The target, a DUF3108 domain-containing protein from a Saprospiraceae bacterium: MKQTRFLFVLLLCIGSKLGAQQAYEIHFTAGAVQHHGLLISGQGSQWQLRVRYYDRQQGCQRLIEQKMSAEKTGLGTRLRGYAVWDVLKKHRAADYAADNLYLSYDQNGKVYSKNIDAQGTAVTVKMVALDNRQQQTKKREFGWP

The starting design, a 72-residue minibinder: QFLSREELASVIQKLLRRAEGDEEFRSALRKVARTLEEEGDLERAHEMLIQIVIRSPNPYIVDLIWDIVEEQ

Modelled complex:
């Protein structure tokens, strides 16, 4: 698979002023547990995040969905999570601290990210920009409607 | 929408006032200020501020930087 070709196509799409959607595959470790997520921009200033991880206290895999309010600043985009939902158990996930992502962009467009959840846990987030085909594949992987 | 030179200078000075008692953070901020004011390198100063955020394990520092930037 030639990732360079897909990255080149994605860069061209991102440069469009036709309302291109942003999608990222994300990875971070919190409480010694790997979290794997799909972050997608939506209408207006609302983004959506799904994160999956193994919950050691419950002894099971979890899939958490949350809405994220976006605010652009001179350092990047701040995303504040809310409306946290347990996708697999089909109820609100009151025990999951909402994520807050800080997306910083350097002059070359490289994205750096930090997550500070609602309990104050700060971790560095690895982000991989996705093209449209990759986004559709990841949506299926995360059960995204 | 990168911070202008004037906005970044303002952010750094506001952060220094809020960083009392945290010498590591103050030292990092003074380096950004020197890069901006003495060397005139806005691009590098901006990147240095990003690195302070990324490398910090302290959520208070991360939130403070972003809150002050949002005020600009």
């Amino acid at each position: 698979m030639k990732q360079t070709r897909f990255l080149f196509v994605l860069l061209l799409c991102i440069g469009s002023k036709l309302g291109a959607q942003q999608a990222y595959e994300i990875h971070f470790t919190a409480g010694a547990v790997q979290h794997h997520g799909l972050l997608i921009s939506g209408q207006g200033s609302q983004w959506q995040l799904r994160v999956r991880y193994y919950d050691r206290q419950q002894g099971c895999q979890r899939l958490i969905e949350q809405k994220m309010s976006a605010e652009k600043t001179g350092l990047g985009t701040r995303l504040r999570g809310y409306a946290v939902w347990d996708v697999l158990k089909k109820h609100r996930a009151a025990d999951y601290a909402a994520d807050n992502l800080y997306l910083s962009y350097d002059q070359n467009g490289k994205v750096y990210s930090k997550n500070i959840d609602a309990q104050g846990t700060a971790v560095t987030v690895k982000m991989v920009a996705l093209d449209n085909r990759q986004q559709q594949t990841k949506k299926r992987e995360f059960g995204w409607p | 929408q990168f911070l202008s030179r004037e906005e970044l200078a303002s952010v750094i000075q506001k952060l220094l006032r809020r960083a009392e008692g945290d010498e590591e953070f103050r030292s990092a901020l003074r380096k950004v200020a020197r890069t901006l004011e003495e060397e005139g390198d806005l691009e590098r100063a901006h990147e240095m501020l990003i690195q302070i955020v990324i490398r910090s394990p302290n959520p208070y520092i991360v939130d403070l930087i972003w809150d002050i930037v949002e005020e600009q």

The site spans several target strands and their loops. The binder's third and fourth helices rest against target Leu75, Tyr102, Tyr112 and Ile116, while its acidic side chains meet target Arg78 and Arg80. All structures and outcomes here are computed, not measured. Each round makes swaps in the best design so far and is judged against it.

## Round 1

Is the His46Arg variant predicted to bind more strongly?

Prediction: Yes, it appears to, and the swap is kept. On the third helix, His46 hydrogen-bonds to the backbone of target Gly74. Arginine bonds to the backbone of target Tyr105 instead, so its long reach and multiple hydrogen-bond donors may suit this spot.

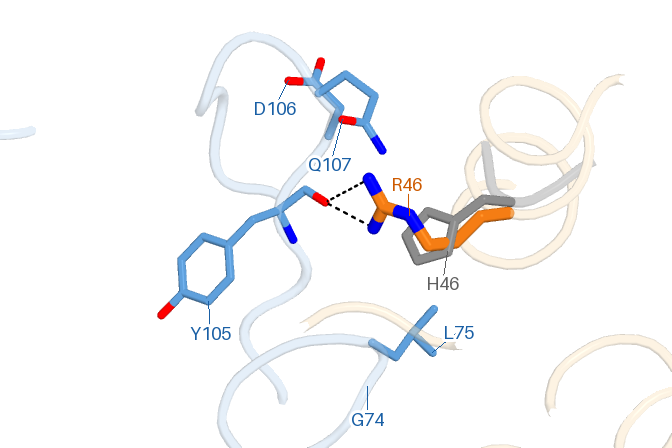
His46Arg, with the old side chain gray, the new one orange, and target residues including Gly74 and Tyr105 blue. Each close-up shows one of several predicted models, with close polar atoms joined by dashes; only those that persist from model to model count as bonds in the text.

## Round 2

What would Ile54Val/Ser56Phe do to complex formation?

Prediction: It is strongly disfavoured. Ile54 rests on target Tyr112 and Ser113, and both it and the binder's loop residue Ser56 hydrogen-bond through their backbones to target Lys114. The variant cannot be placed reliably, and neither swap can be singled out.

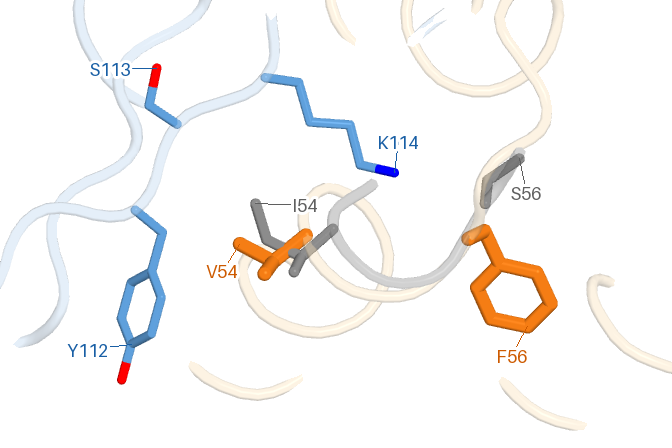
Ile54Val/Ser56Phe beside target Tyr112, Ser113 and Lys114.

## Round 3

Assume Trp66Phe is introduced. Is binding predicted to drop?

Prediction: Yes, it is expected to drop. From the fourth helix, Trp66 spreads across target Thr73, Leu75 through Arg78, Tyr102 and Leu103. The smaller phenylalanine keeps only Leu75, Arg78 and Tyr102, and in this setting may offer nothing to offset the loss.

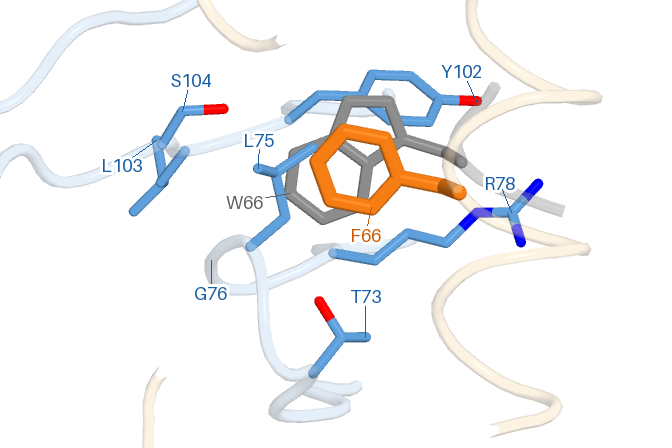
Trp66Phe among target Leu75, Arg78 and Tyr102.

## Round 4

True or false: would Leu3Tyr/Arg46Val outperform the best design so far?

Prediction: False, it is expected to fall far short. The binder's loop residue Leu3 loses its packing and backbone hydrogen bond with target Gly74, and valine cannot replace arginine's bond to target Tyr105. Either loss could be responsible.

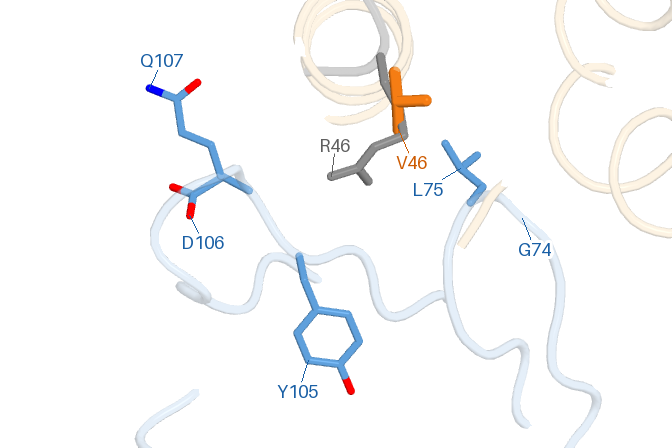
Arg46Val near target Gly74 and Tyr105.

## Round 5

Does Pro59Trp outperform the best design so far?

Prediction: No, it is modelled to do far worse. Pro59, on the fourth helix, touches target Ile116, Gly120 and Ala122. Tryptophan retains the first two, so the contacts explain little, though its bulk may be hard to accommodate.

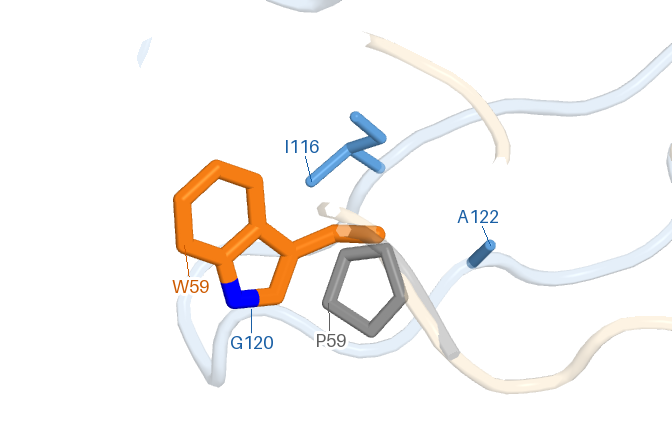
Pro59Trp beside target Ile116, Gly120 and Ala122.

## Round 6

Is Arg46Lys/Glu70Lys predicted to bind more strongly?

Prediction: No, computed binding is much weaker. Lys46 keeps the positive charge but loses the bond to target Tyr105. On the fourth helix, Lys70 trades salt bridges with target Arg78 and Arg80 for one with target Glu71. The two effects cannot be separated.

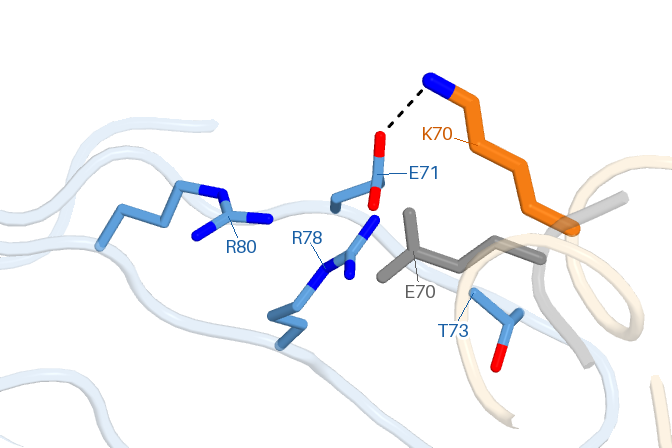
Glu70Lys near target Glu71, Arg78 and Arg80.

## Round 7

How would Arg46Val/Pro59Lys affect complex formation?

Prediction: It is heavily disfavoured, and no dependable arrangement emerges. Valine's side chain cannot bond to target Tyr105, while lysine would bring a charge toward nonpolar target Ile116. Both may contribute.

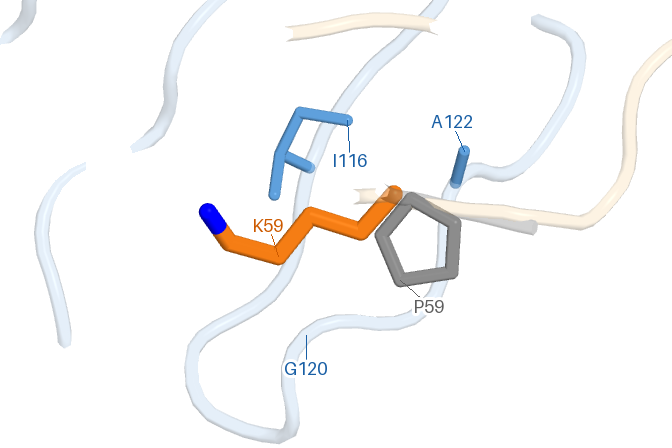
Pro59Lys with target Ile116, Gly120 and Ala122.

## Round 8

Suppose Trp66Tyr is made. Is binding predicted to drop?

Prediction: No, it is predicted to rise, and Tyr66 is carried forward. Its ring still lies against target Thr73, Leu75, Arg78 and Tyr102, while its hydroxyl adds hydrogen bonds to target Ser104 and the Leu103 backbone. Here, these plausibly make up for the smaller ring.

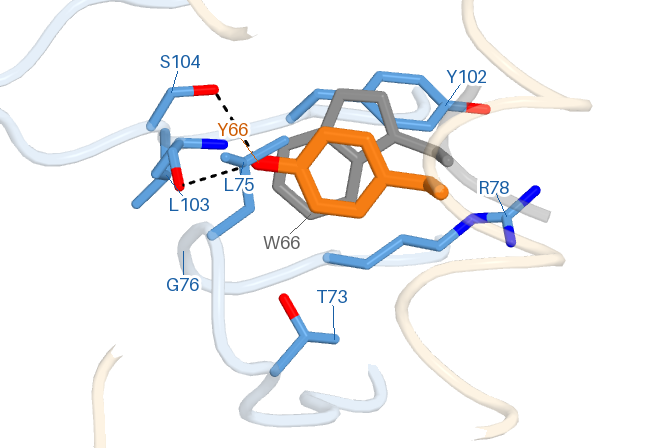
Trp66Tyr beside target Tyr102, Leu103 and Ser104.

## Round 9

True or false: would Phe2Thr/Pro57Phe beat the best design so far?

Prediction: False, it is expected to trail badly. Both swaps sit in binder loops. Phe2 leans on target Tyr105 and Gln107, whereas threonine only grazes target Gly74, to which binder Leu3 loses its backbone bond. Phe57 makes fuller contact with target Ala122, without rescuing the pair.

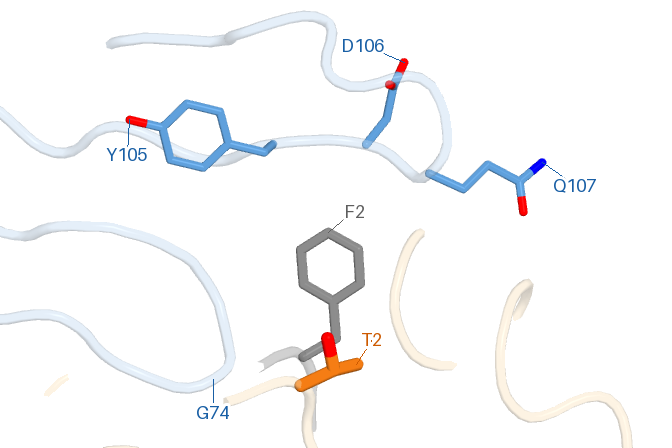
Phe2Thr near target Gly74, Tyr105 and Gln107.

## Round 10

Does Phe2Tyr/Pro59Ala outperform the best design so far?

Prediction: No, it is predicted to underperform by a wide margin. Tyr2 loses target Gln107 and merely brushes target Gly74 and Tyr105. Ala59 keeps target Ile116 and adds Gly120. The lost packing points toward position 2, but neither swap is tested alone.

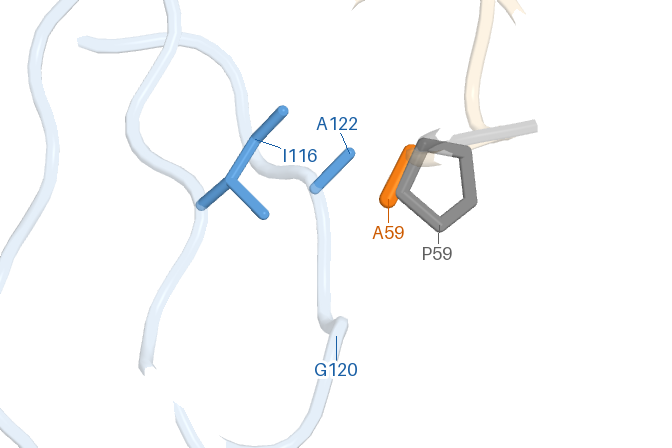
Pro59Ala beside target Ile116 and Gly120.

## Round 11

Is Gln51Asn predicted to bind more strongly?

Prediction: No, it appears comparable, and Gln51 stays. This third-helix residue only skims target Tyr112, so the shorter asparagine probably gives up little by losing touch.

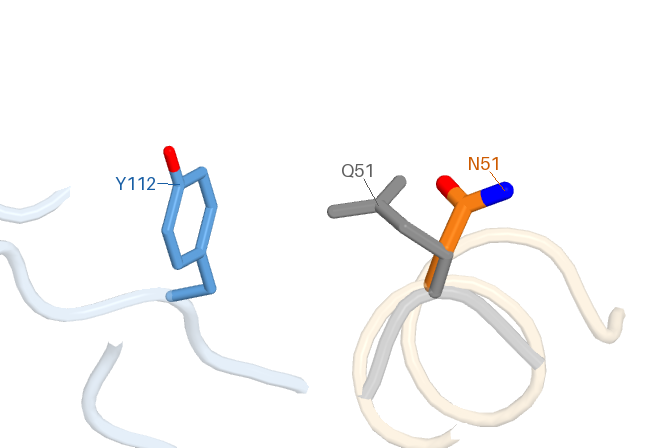
Gln51Asn next to target Tyr112.

## Round 12

What would Arg46Leu/Glu47Ser mean for complex formation?

Prediction: It is strongly disfavoured. Arg46 bonds to target Tyr105 and Gln107, and its neighbour Glu47 bonds to the target's Gln107 backbone. Removing both may loosen this polar patch, but the variant's position is too uncertain to tell.

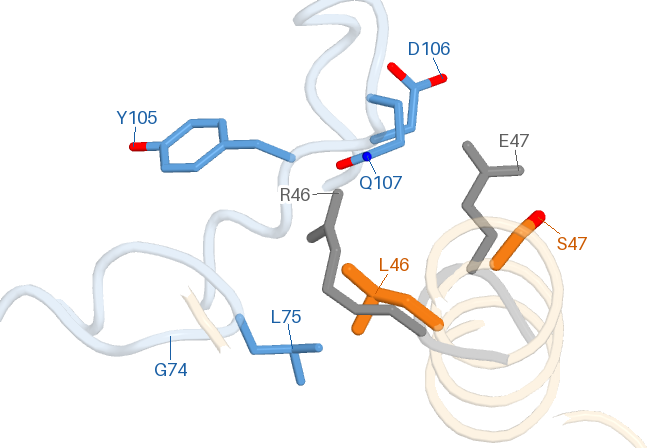
Arg46Leu/Glu47Ser, laid onto the earlier design's pose, near target Tyr105, Asp106 and Gln107.

## Round 13

Assume Leu3Gln/Arg46Phe is introduced. Is binding predicted to drop?

Prediction: Yes, a steep drop is expected, with no trustworthy placement on the target. Glutamine makes the side chain against target Gly74 polar, and phenylalanine cannot supply arginine's hydrogen bonds. Either could matter.

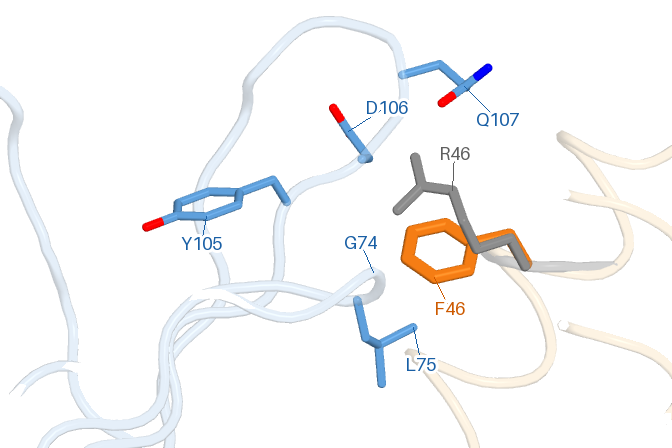
Arg46Phe, overlaid on the earlier design's pose, near target Gly74, Tyr105 and Gln107.

## Round 14

True or false: would Arg46Gln outperform the best design so far?

Prediction: False, it is modelled to fare far worse. Glutamine bonds to the target's Gly74 backbone, as histidine does, giving up target Tyr105 and Gln107. Binder Glu43 and Glu47 also lose their bonds to Gln107. This lone swap suggests that arginine supports a wider polar network.

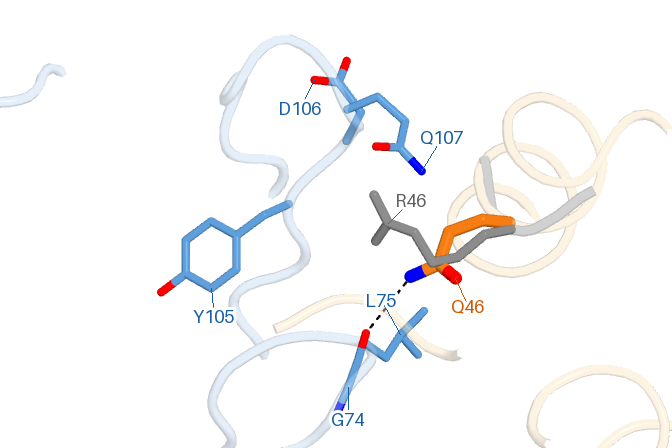
Arg46Gln among target Gly74, Tyr105 and Gln107.

## Round 15

Does Glu47Gln/Pro57Lys outperform the best design so far?

Prediction: Yes, it is predicted to, and both swaps are kept. Neutral Gln47 removes a negative charge beside target Asp106, which may outweigh the lost bond to target Gln107. Lys57, like proline, only grazes target Ala122, but could still share the credit.

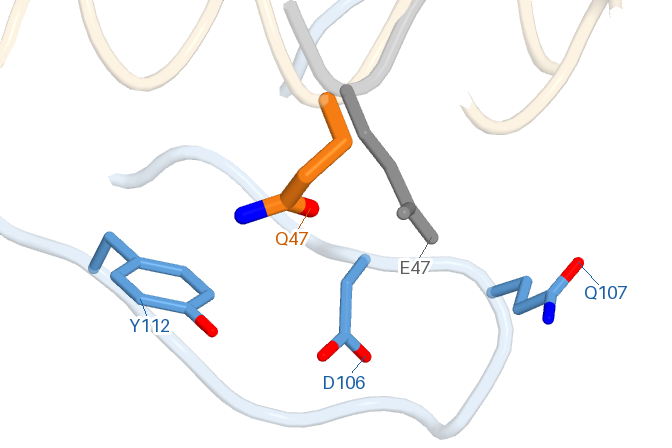
Glu47Gln near target Asp106, Gln107 and Tyr112.

## Round 16

Is Leu3Phe/Tyr66Phe predicted to bind more strongly?

Prediction: No, modelled binding is weaker. Phe3 gains contact with target Leu75 but loses the backbone bond to target Gly74. Phe66 lacks the hydroxyl that bonds to target Leu103 and Ser104. This pair alone cannot show which loss matters.

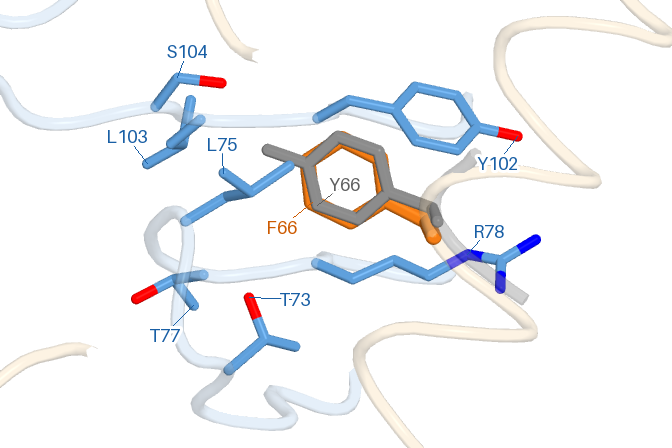
Tyr66Phe beside target Leu75, Leu103 and Ser104.

## Round 17

How would Ile54Val/Pro59Gly affect complex formation?

Prediction: It is favoured, and both swaps are carried forward. Val54 keeps target Tyr112 and Lys114 but releases Ser113 and Thr124. Gly59 exchanges packing against target Ile116 for a backbone-to-backbone hydrogen bond with target Gly120, and binder Lys57 forms another with target Ala122. Unlike proline, glycine has a backbone NH and no side chain, which may allow this close approach, though its effect is not isolated.

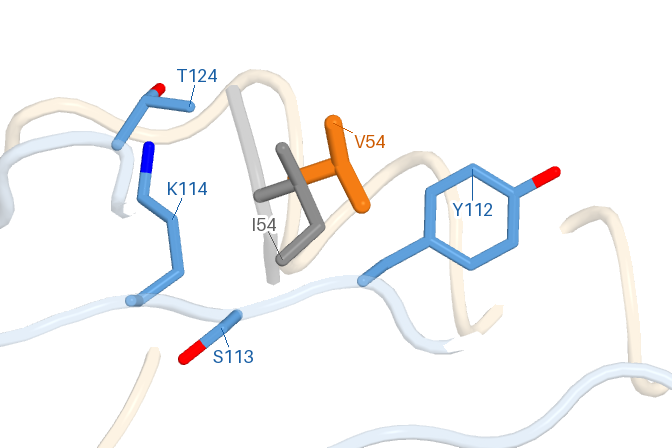
Ile54Val with target Tyr112, Ser113, Lys114 and Thr124.

## Round 18

Suppose Tyr66Phe is now made alone. Is binding predicted to drop?

Prediction: No, it is expected to stay about level, and Tyr66 remains. The hydrogen bonds to target Leu103 and Ser104 vanish, but the ring sits against target Leu75, Arg78, Tyr102 and now Leu103. The hydroxyl seems dispensable here, so its value may depend on the rest of the binder.

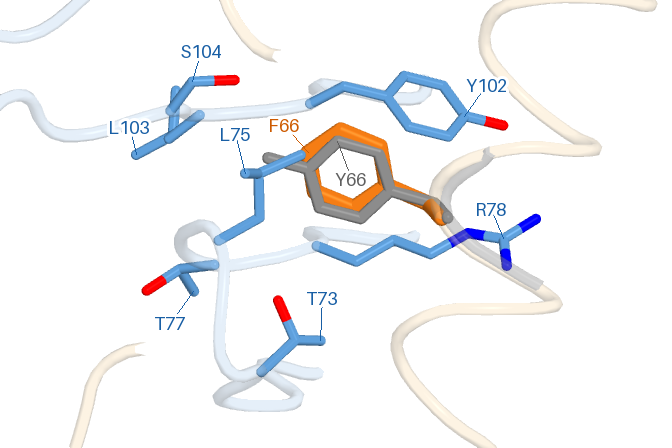
Tyr66Phe among target Leu75, Arg78, Tyr102 and Leu103.

## Round 19

True or false: would Glu70Gln beat the best design so far?

Prediction: False, a near tie is expected, and Glu70 stays. Glutamine gives up salt bridges with target Arg78 and Arg80, but avoids repelling target Glu71 and hydrogen-bonds to both Glu71 and Arg78. These changes may roughly cancel.

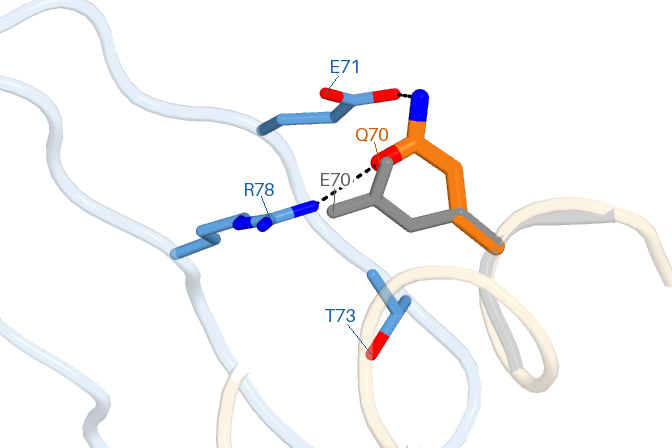
Glu70Gln, with the old binder laid onto the new pose, near target Glu71, Thr73 and Arg78.

## What the target wants

The overall best comes from round 17 and is predicted to bind far better than the start. It carries His46Arg/Glu47Gln/Ile54Val/Pro57Lys/Pro59Gly/Trp66Tyr.

Its sequence: QFLSREELASVIQKLLRRAEGDEEFRSALRKVARTLEEEGDLERARQMLIQIVVRSKNGYIVDLIYDIVEEQ

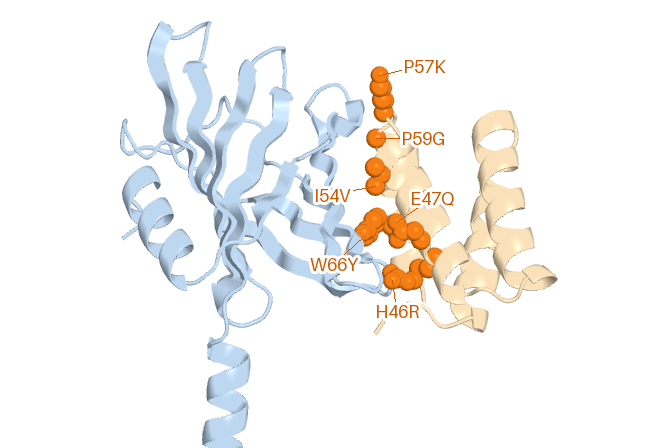
The final complex, with the target pale blue, the binder pale orange and side chains that differ from the start as orange spheres.

The predictions favour an aromatic ring at binder position 66, against target Leu75, Arg78 and Tyr102. Tyrosine is the safest choice, though phenylalanine matches it in the final design. Nonpolar binder residues Leu49, Ile50, Val54, Val62 and Val69 supply further packing. Binder Asp63, Asp67 and Glu70 meet the target's arginines, although glutamine also serves at 70.

They also favour arginine at binder position 46, reaching the target's Tyr105 backbone, since every variant replacing it fares far worse. Neutral Gln47 and tiny Gly59 look useful, but each is supported only as part of a pair.

The computed outcomes argue against tryptophan's bulk at 59. Less certainly, since the evidence comes from paired swaps, they discourage replacing binder Phe2, Leu3 or Ser56, whose loop contacts hold the edges of the interface.